The target was a BON domain-containing protein from Betaproteobacteria: MKMQLHALPFDSQIRVLKAVDDQIITAKIQTALVQHESMQHAFIHVQTFAGGVELTGWVSKAAQKQLAVALAADIQGVSYVVNNLSVRG

The starting binder was a nanobody, numbered sequentially along its chain: DVQLVESGGGLVQPGGSLRLSCAASGDIFVIPSMGWYRQAPGKQRELVATISYTGITNYADSVKGRFTISRDNAKNTVYLQMNSLRPEDTAVYYCNARVSLRNGPIEDYWGQGTLVTVSS

Every structure and outcome here came from a model's prediction, and none from an experiment.

## Trial 1: p.Phe29Leu

We began in the binder's CDR1, where Phe29 lay against the target's helical residues Lys65, Gln66 and Val69. The edit p.Phe29Leu appeared to impair predicted binding severely. The variant could not be placed reliably, but leucine may have lacked the ring's broad surface.

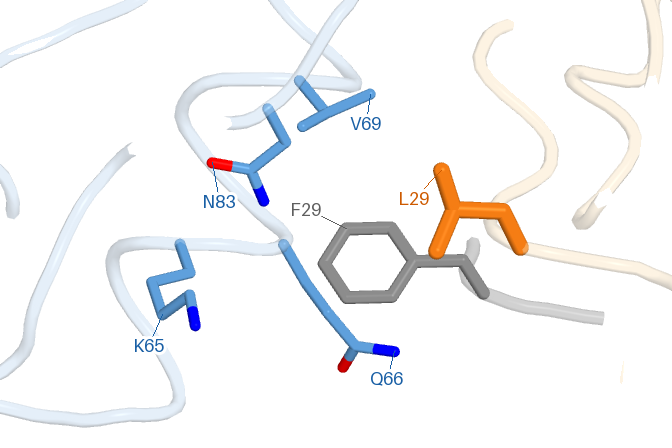
Binder edit p.Phe29Leu, with the old side chain gray, the new one orange, and target Lys65, Gln66, Val69 and Asn83 blue. Throughout, dashed lines are the polar contacts of just the one model drawn; the text counts only contacts that most of the models share.

## Trial 2: p.Tyr53Trp

In CDR2, Tyr53 rested on target Gln66, Leu67 and Ala70. Judged against the parent sequence, meaning the best design so far, the predicted effect of p.Tyr53Trp was reduced binding. No trustworthy arrangement emerged; perhaps the double ring was too bulky here.

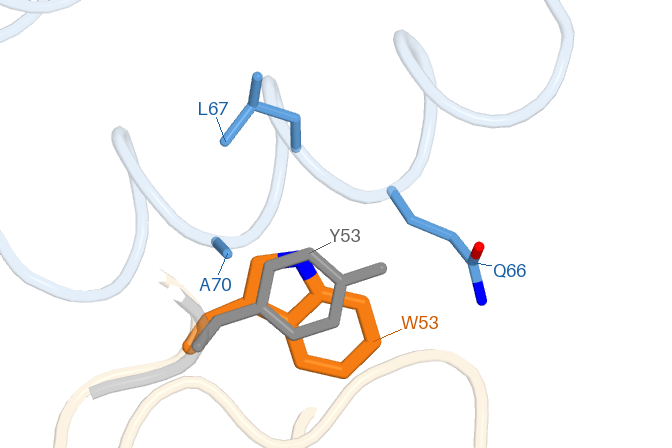
Binder edit p.Tyr53Trp beside target Gln66, Leu67 and Ala70.

## Trial 3: p.Phe29His

Back at Phe29, a smaller, polar ring replaced the one covering target Lys65, Gln66 and Val69. Given p.Phe29His, the binder was expected to bind worse. Its placement was uncertain, but the result suggested that aromaticity alone was insufficient.

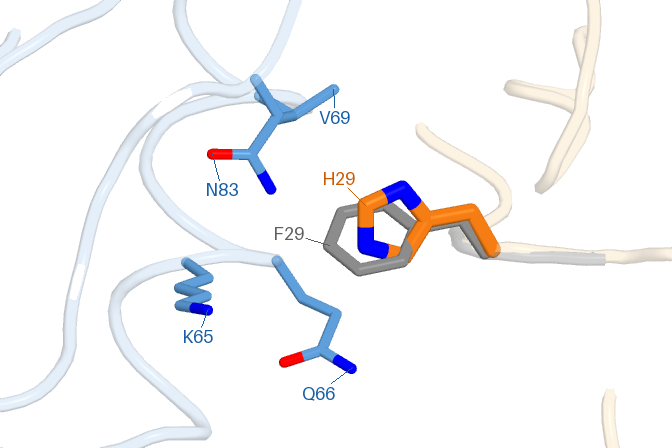
Binder edit p.Phe29His, laid onto the earlier design's pose, with target Lys65, Gln66, Val69 and Asn83.

## Trial 4: p.Val30Thr

Next door, binder Val30 touched target Gln66 and Val69. The edit p.Val30Thr appeared to weaken modelled binding. The new contacts were unresolved. Threonine keeps valine's shape but trades a methyl for a hydroxyl, which may have been costly to bury.

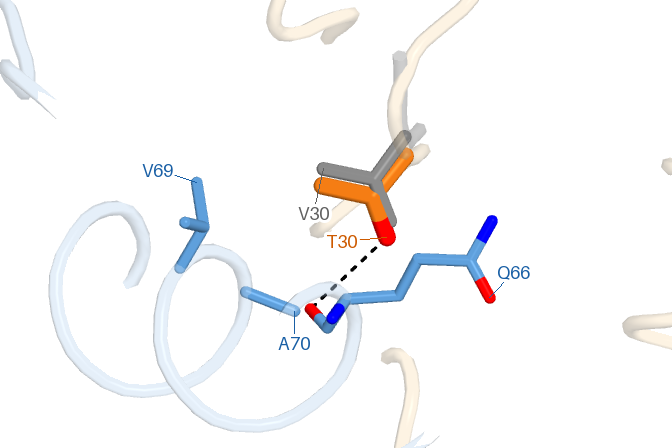
Binder edit p.Val30Thr beside target Gln66, Val69 and Ala70.

## Trial 5: p.Gly104Pro

In CDR3, Gly104 grazed Tyr80 and Val81 on a target strand. The computed effect of p.Gly104Pro was weaker binding than the parent sequence's. There was no dependable structure to inspect, though proline, which restricts the backbone and lacks an amide hydrogen, may have hindered pairing with that strand.

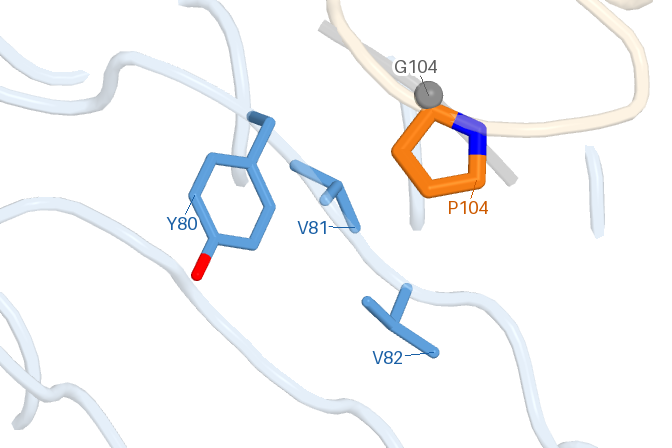
Binder edit p.Gly104Pro beside target Tyr80, Val81 and Val82.

## Trial 6: p.Ser100His

Ser100, also in CDR3, only just reached target Val69. With p.Ser100His, the binder was predicted to bind far worse. Its position on the target became unclear. Possibly the space that held serine could not accommodate a ring.

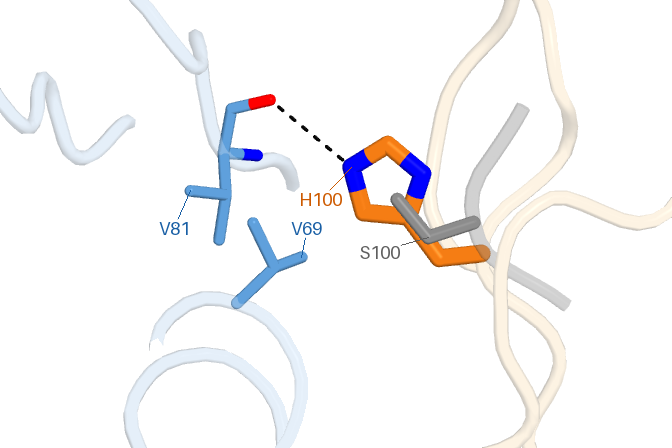
Binder edit p.Ser100His beside target Val69 and Val81.

## Trial 7: p.Arg98Ile

Arg98 of CDR3 hydrogen-bonded to the target backbone at Ala73 and Val78. The edit p.Arg98Ile appeared to damage predicted binding greatly. The modelled complex was unreliable, but isoleucine's side chain cannot donate hydrogen bonds, so losing them was a plausible cause.

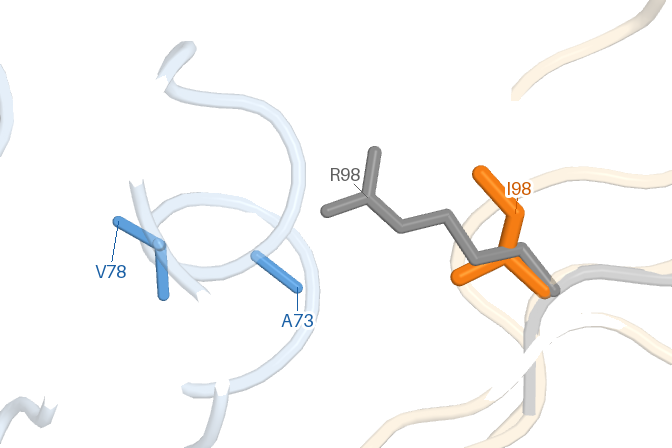
Binder edit p.Arg98Ile, laid onto the earlier design's pose, with target Ala73 and Val78.

## Trial 8: p.Val30Ile

This edit added one carbon to binder Val30, which sat against target Gln66 and Val69. The effect of p.Val30Ile on computed binding was a large reduction. The geometry remained in doubt, but together with threonine, this suggested a site sensitive to both size and polarity.

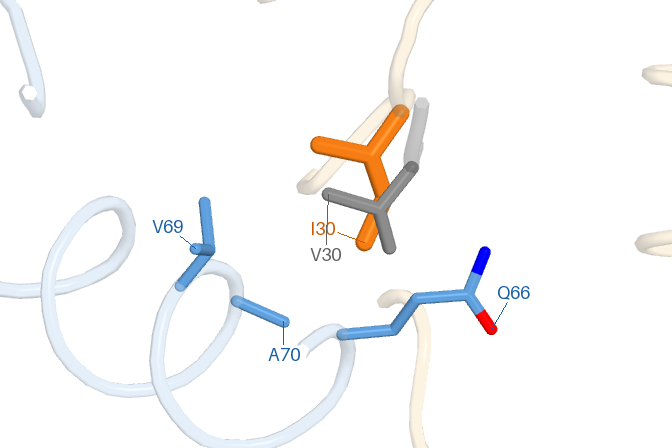
Binder edit p.Val30Ile beside target Gln66, Val69 and Ala70.

## Trial 9: p.Pro105Leu

Pro105 in CDR3 brushed target Ser79 and Tyr80. Given p.Pro105Leu, the binder was expected to bind better, and the edit entered the parent sequence. Leu105 packed against target Tyr80. Elsewhere, binder Phe29 gained a backbone hydrogen bond to target Gln66, while binder Val30 and Ile106 reached target Ala70 and Val78, respectively. Leucine probably offered the tyrosine more nonpolar surface, and removing proline may have let the loop settle.

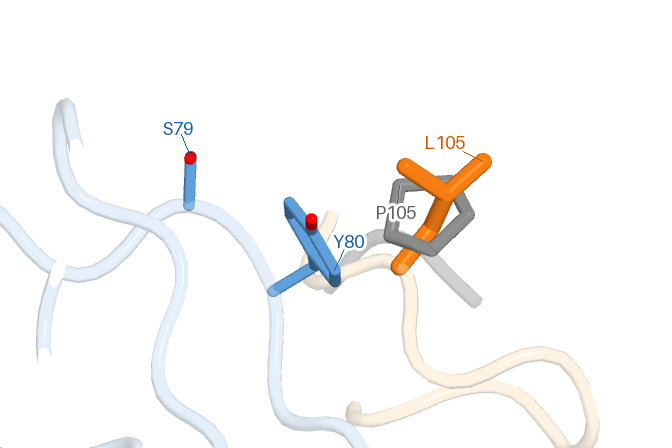
Binder edit p.Pro105Leu beside target Ser79 and Tyr80.

## Trial 10: p.Phe29Leu

In the new parent sequence, Phe29 touched target Gln66 and Val69, with that backbone hydrogen bond to Gln66. Repeated here, p.Phe29Leu again appeared to impair predicted binding severely. Leucine merely skimmed both residues, supporting the idea that this position needed a broad, nonpolar ring.

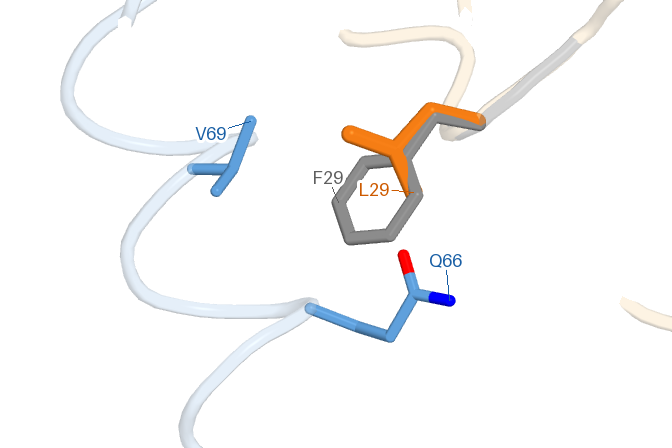
Binder edit p.Phe29Leu, with the old binder laid onto the new pose, beside target Gln66 and Val69.

## Trial 11: p.Ser33Arg

Ser33 in CDR1 made only glancing contact with target Asp74. The predicted effect of p.Ser33Arg on binding was an improvement, and the edit was carried forward. Arg33 formed a salt bridge with Asp74, presumably because it supplied both the reach and the positive charge that serine lacked.

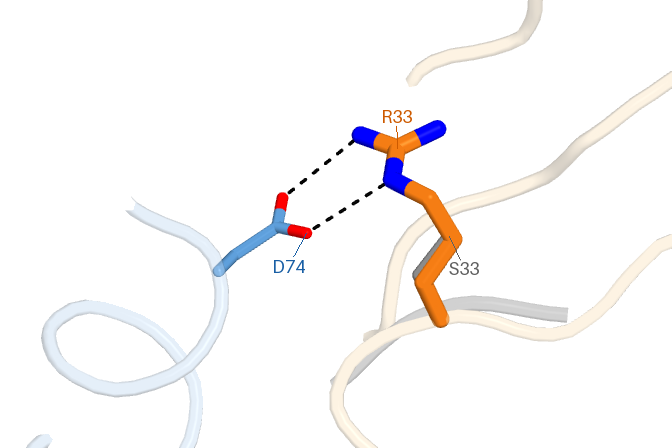
Binder edit p.Ser33Arg beside target Asp74.

## Trial 12: p.Tyr53Asn

Binder Tyr53 now lay against target Leu67 and Ala70. With p.Tyr53Asn, the binder was predicted to bind worse. Asparagine retained only Ala70. Binder Arg33 gained packing against target Asp74, but binder Phe29 and Ile106 lost target Lys65 and Val78, respectively. Tyrosine seemed to fit the helix better than either a smaller or a larger replacement.

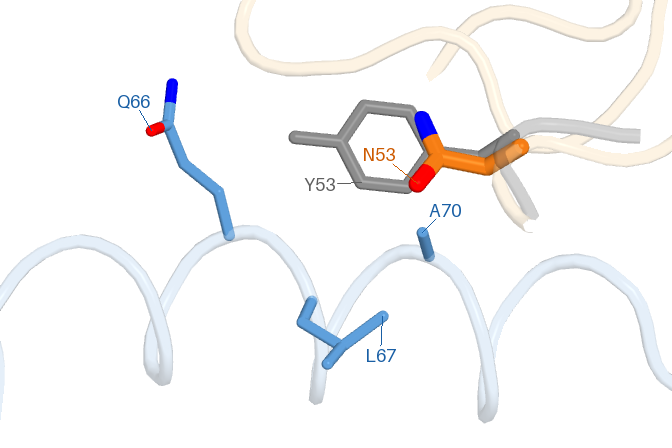
Binder edit p.Tyr53Asn beside target Gln66, Leu67 and Ala70.

## Trial 13: p.Arg33Asn

Next came binder Arg33, the salt-bridge partner of target Asp74. The edit p.Arg33Asn appeared to reduce modelled binding. Asparagine still hydrogen-bonded to Asp74, suggesting that a short, neutral partner could not match a long, charged one.

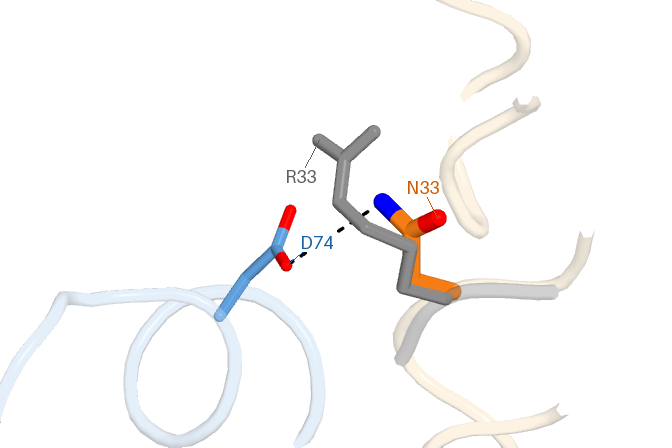
Binder edit p.Arg33Asn beside target Asp74.

## Trial 14: p.Thr54Val

Thr54 in CDR2 touched His36 in a target loop. The computed effect of p.Thr54Val on binding was roughly neutral, and the parent sequence kept threonine. Valine held on to His36 and added target Leu71. The hydroxyl thus seemed dispensable, and the extra contact brought no evident benefit.

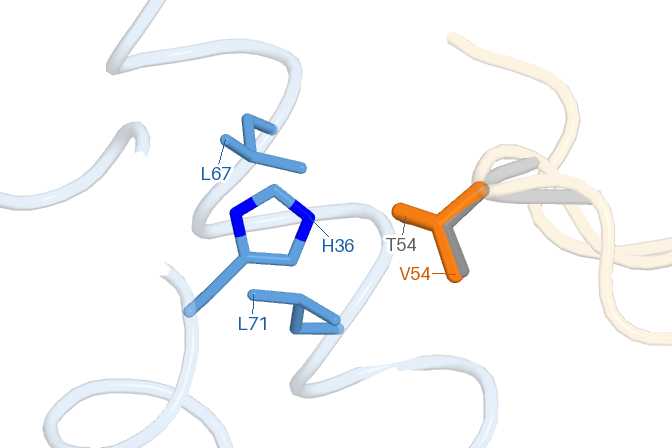
Binder edit p.Thr54Val beside target His36, Leu67 and Leu71.

## Trial 15: p.Val30Leu

Binder Val30 nestled among target Gln66, Val69 and Ala70. Given p.Val30Leu, the binder was expected to bind worse. Leucine kept those partners, and binder Ile106 gained target Val81. However, binder Phe29 lost its packing against target Lys65 and Gln66, along with its backbone hydrogen bond. The larger residue may have dislodged its neighbor.

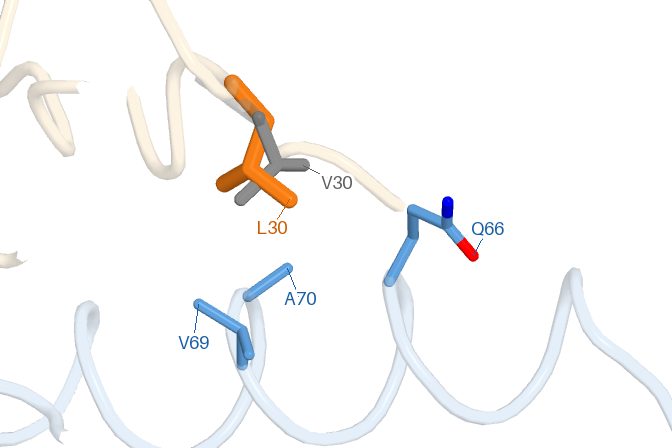
Binder edit p.Val30Leu beside target Gln66, Val69 and Ala70.

## Trial 16: p.Pro32Gly

Pro32 of CDR1 sat on target Ala70, Ala73 and Asp74. The edit p.Pro32Gly appeared to impair predicted binding. Glycine scarcely reached Ala70 and Asp74. Binder Arg33 gained a backbone hydrogen bond to target Asp74, binder Phe29 lost its own to target Gln66, and binder Ile106 exchanged target Val78 for Val81. Proline had probably provided both compact packing and loop stiffness.

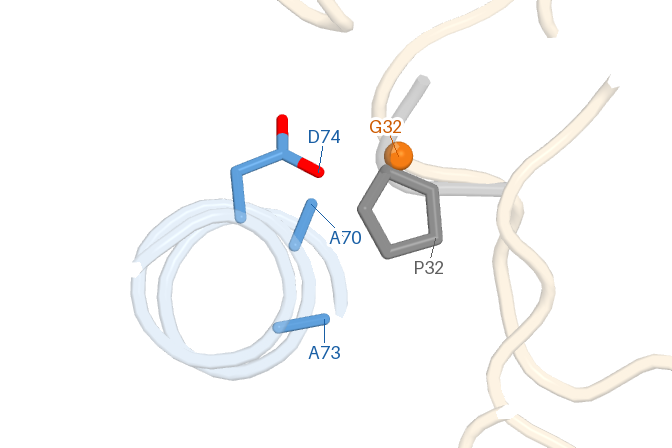
Binder edit p.Pro32Gly beside target Ala70, Ala73 and Asp74.

## Trial 17: p.Pro32Leu

A larger residue then replaced the same proline over target Ala70, Ala73 and Asp74. Against the parent sequence, the predicted effect of p.Pro32Leu was a steep reduction in binding. Leucine touched only the alanines. The binder also lost Arg33's salt bridge, Phe29's backbone hydrogen bond and Val30's contact with target Ala70. The added bulk likely shifted CDR1 on the helix.

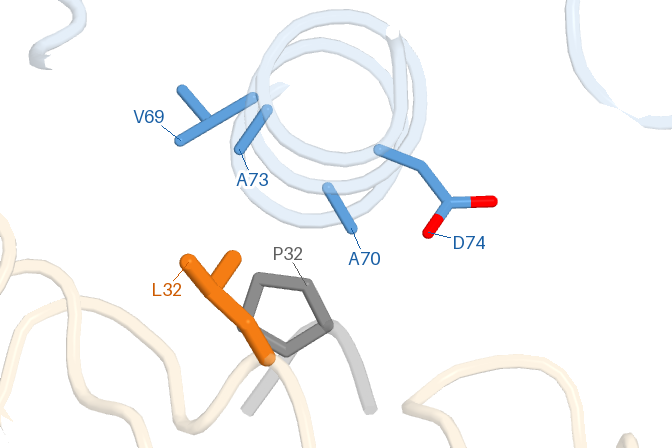
Binder edit p.Pro32Leu beside target Val69, Ala70, Ala73 and Asp74.

## Trial 18: p.Arg98Gln

We returned to binder Arg98 and its hydrogen bonds to the backbone of target Ala73 and Val78. With p.Arg98Gln, the binder was predicted to bind worse. Glutamine only grazed target Ala73 and Asp74, while binder Phe29 lost its backbone hydrogen bond and binder Pro32 lost target Asp74. Polarity without arginine's length and charge was apparently insufficient.

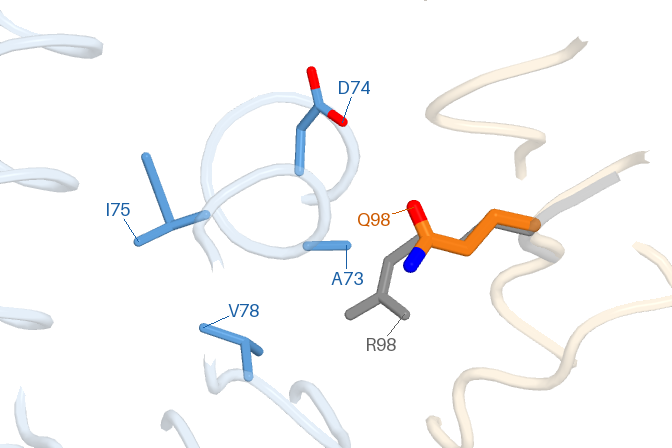
Binder edit p.Arg98Gln beside target Ala73, Asp74, Ile75 and Val78.

## Trial 19: p.Ile106Val

Ile106 in CDR3 contacted target Ala73, Val78, Ser79 and Tyr80, and its backbone hydrogen-bonded to that of Ser79. The edit p.Ile106Val appeared to improve predicted binding and was kept. Valine preserved everything except the Val78 contact. The contacts did not explain the gain, though a smaller side chain may have fitted more easily.

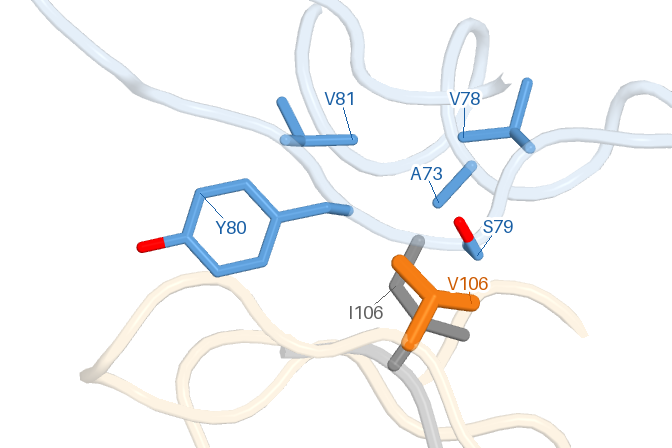
Binder edit p.Ile106Val beside target Ala73, Val78, Ser79, Tyr80 and Val81.

## What the predictions favored

The best design combined p.Ser33Arg, p.Pro105Leu and p.Ile106Val. It had a confidently modelled interface and was predicted to bind far better than the starting nanobody.

Its sequence was: DVQLVESGGGLVQPGGSLRLSCAASGDIFVIPRMGWYRQAPGKQRELVATISYTGITNYADSVKGRFTISRDNAKNTVYLQMNSLRPEDTAVYYCNARVSLRNGLVEDYWGQGTLVTVSS

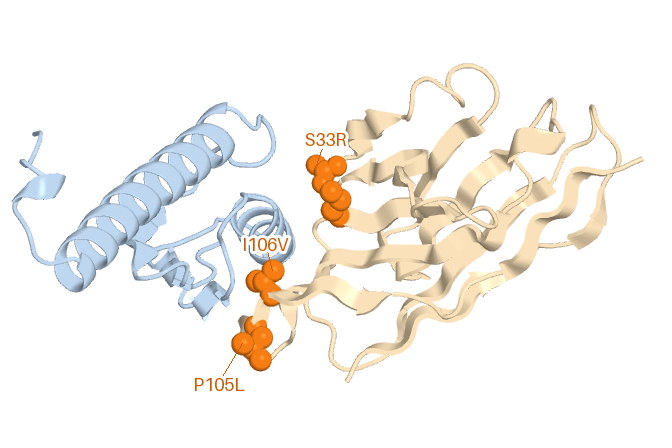
The whole final complex, with the target pale blue, the binder pale orange, and side chains that differ from the start as orange spheres.

So what did this target want? Along its helix from Lys65 to Asp74, the predictions favored closely fitted binder residues: phenylalanine at 29, small nonpolar valine at 30, compact proline at 32 and tyrosine at 53. They also favored two arginines, one at 33 to pair with target Asp74 and one at 98 to reach the target backbone. Binder position 54 accepted either threonine or valine.

Beside target Ser79 to Val81, the predictions favored CDR3 backbone hydrogen bonds from Asn103, Gly104 and Val106, with nonpolar Leu105 and Val106 against target Tyr80. In the binder, they argued against proline at 104 or 105, extra bulk at 30, 32, 53 or 100, smaller residues at 29, 32 or 53, added polarity at 29 or 30, and giving up either arginine.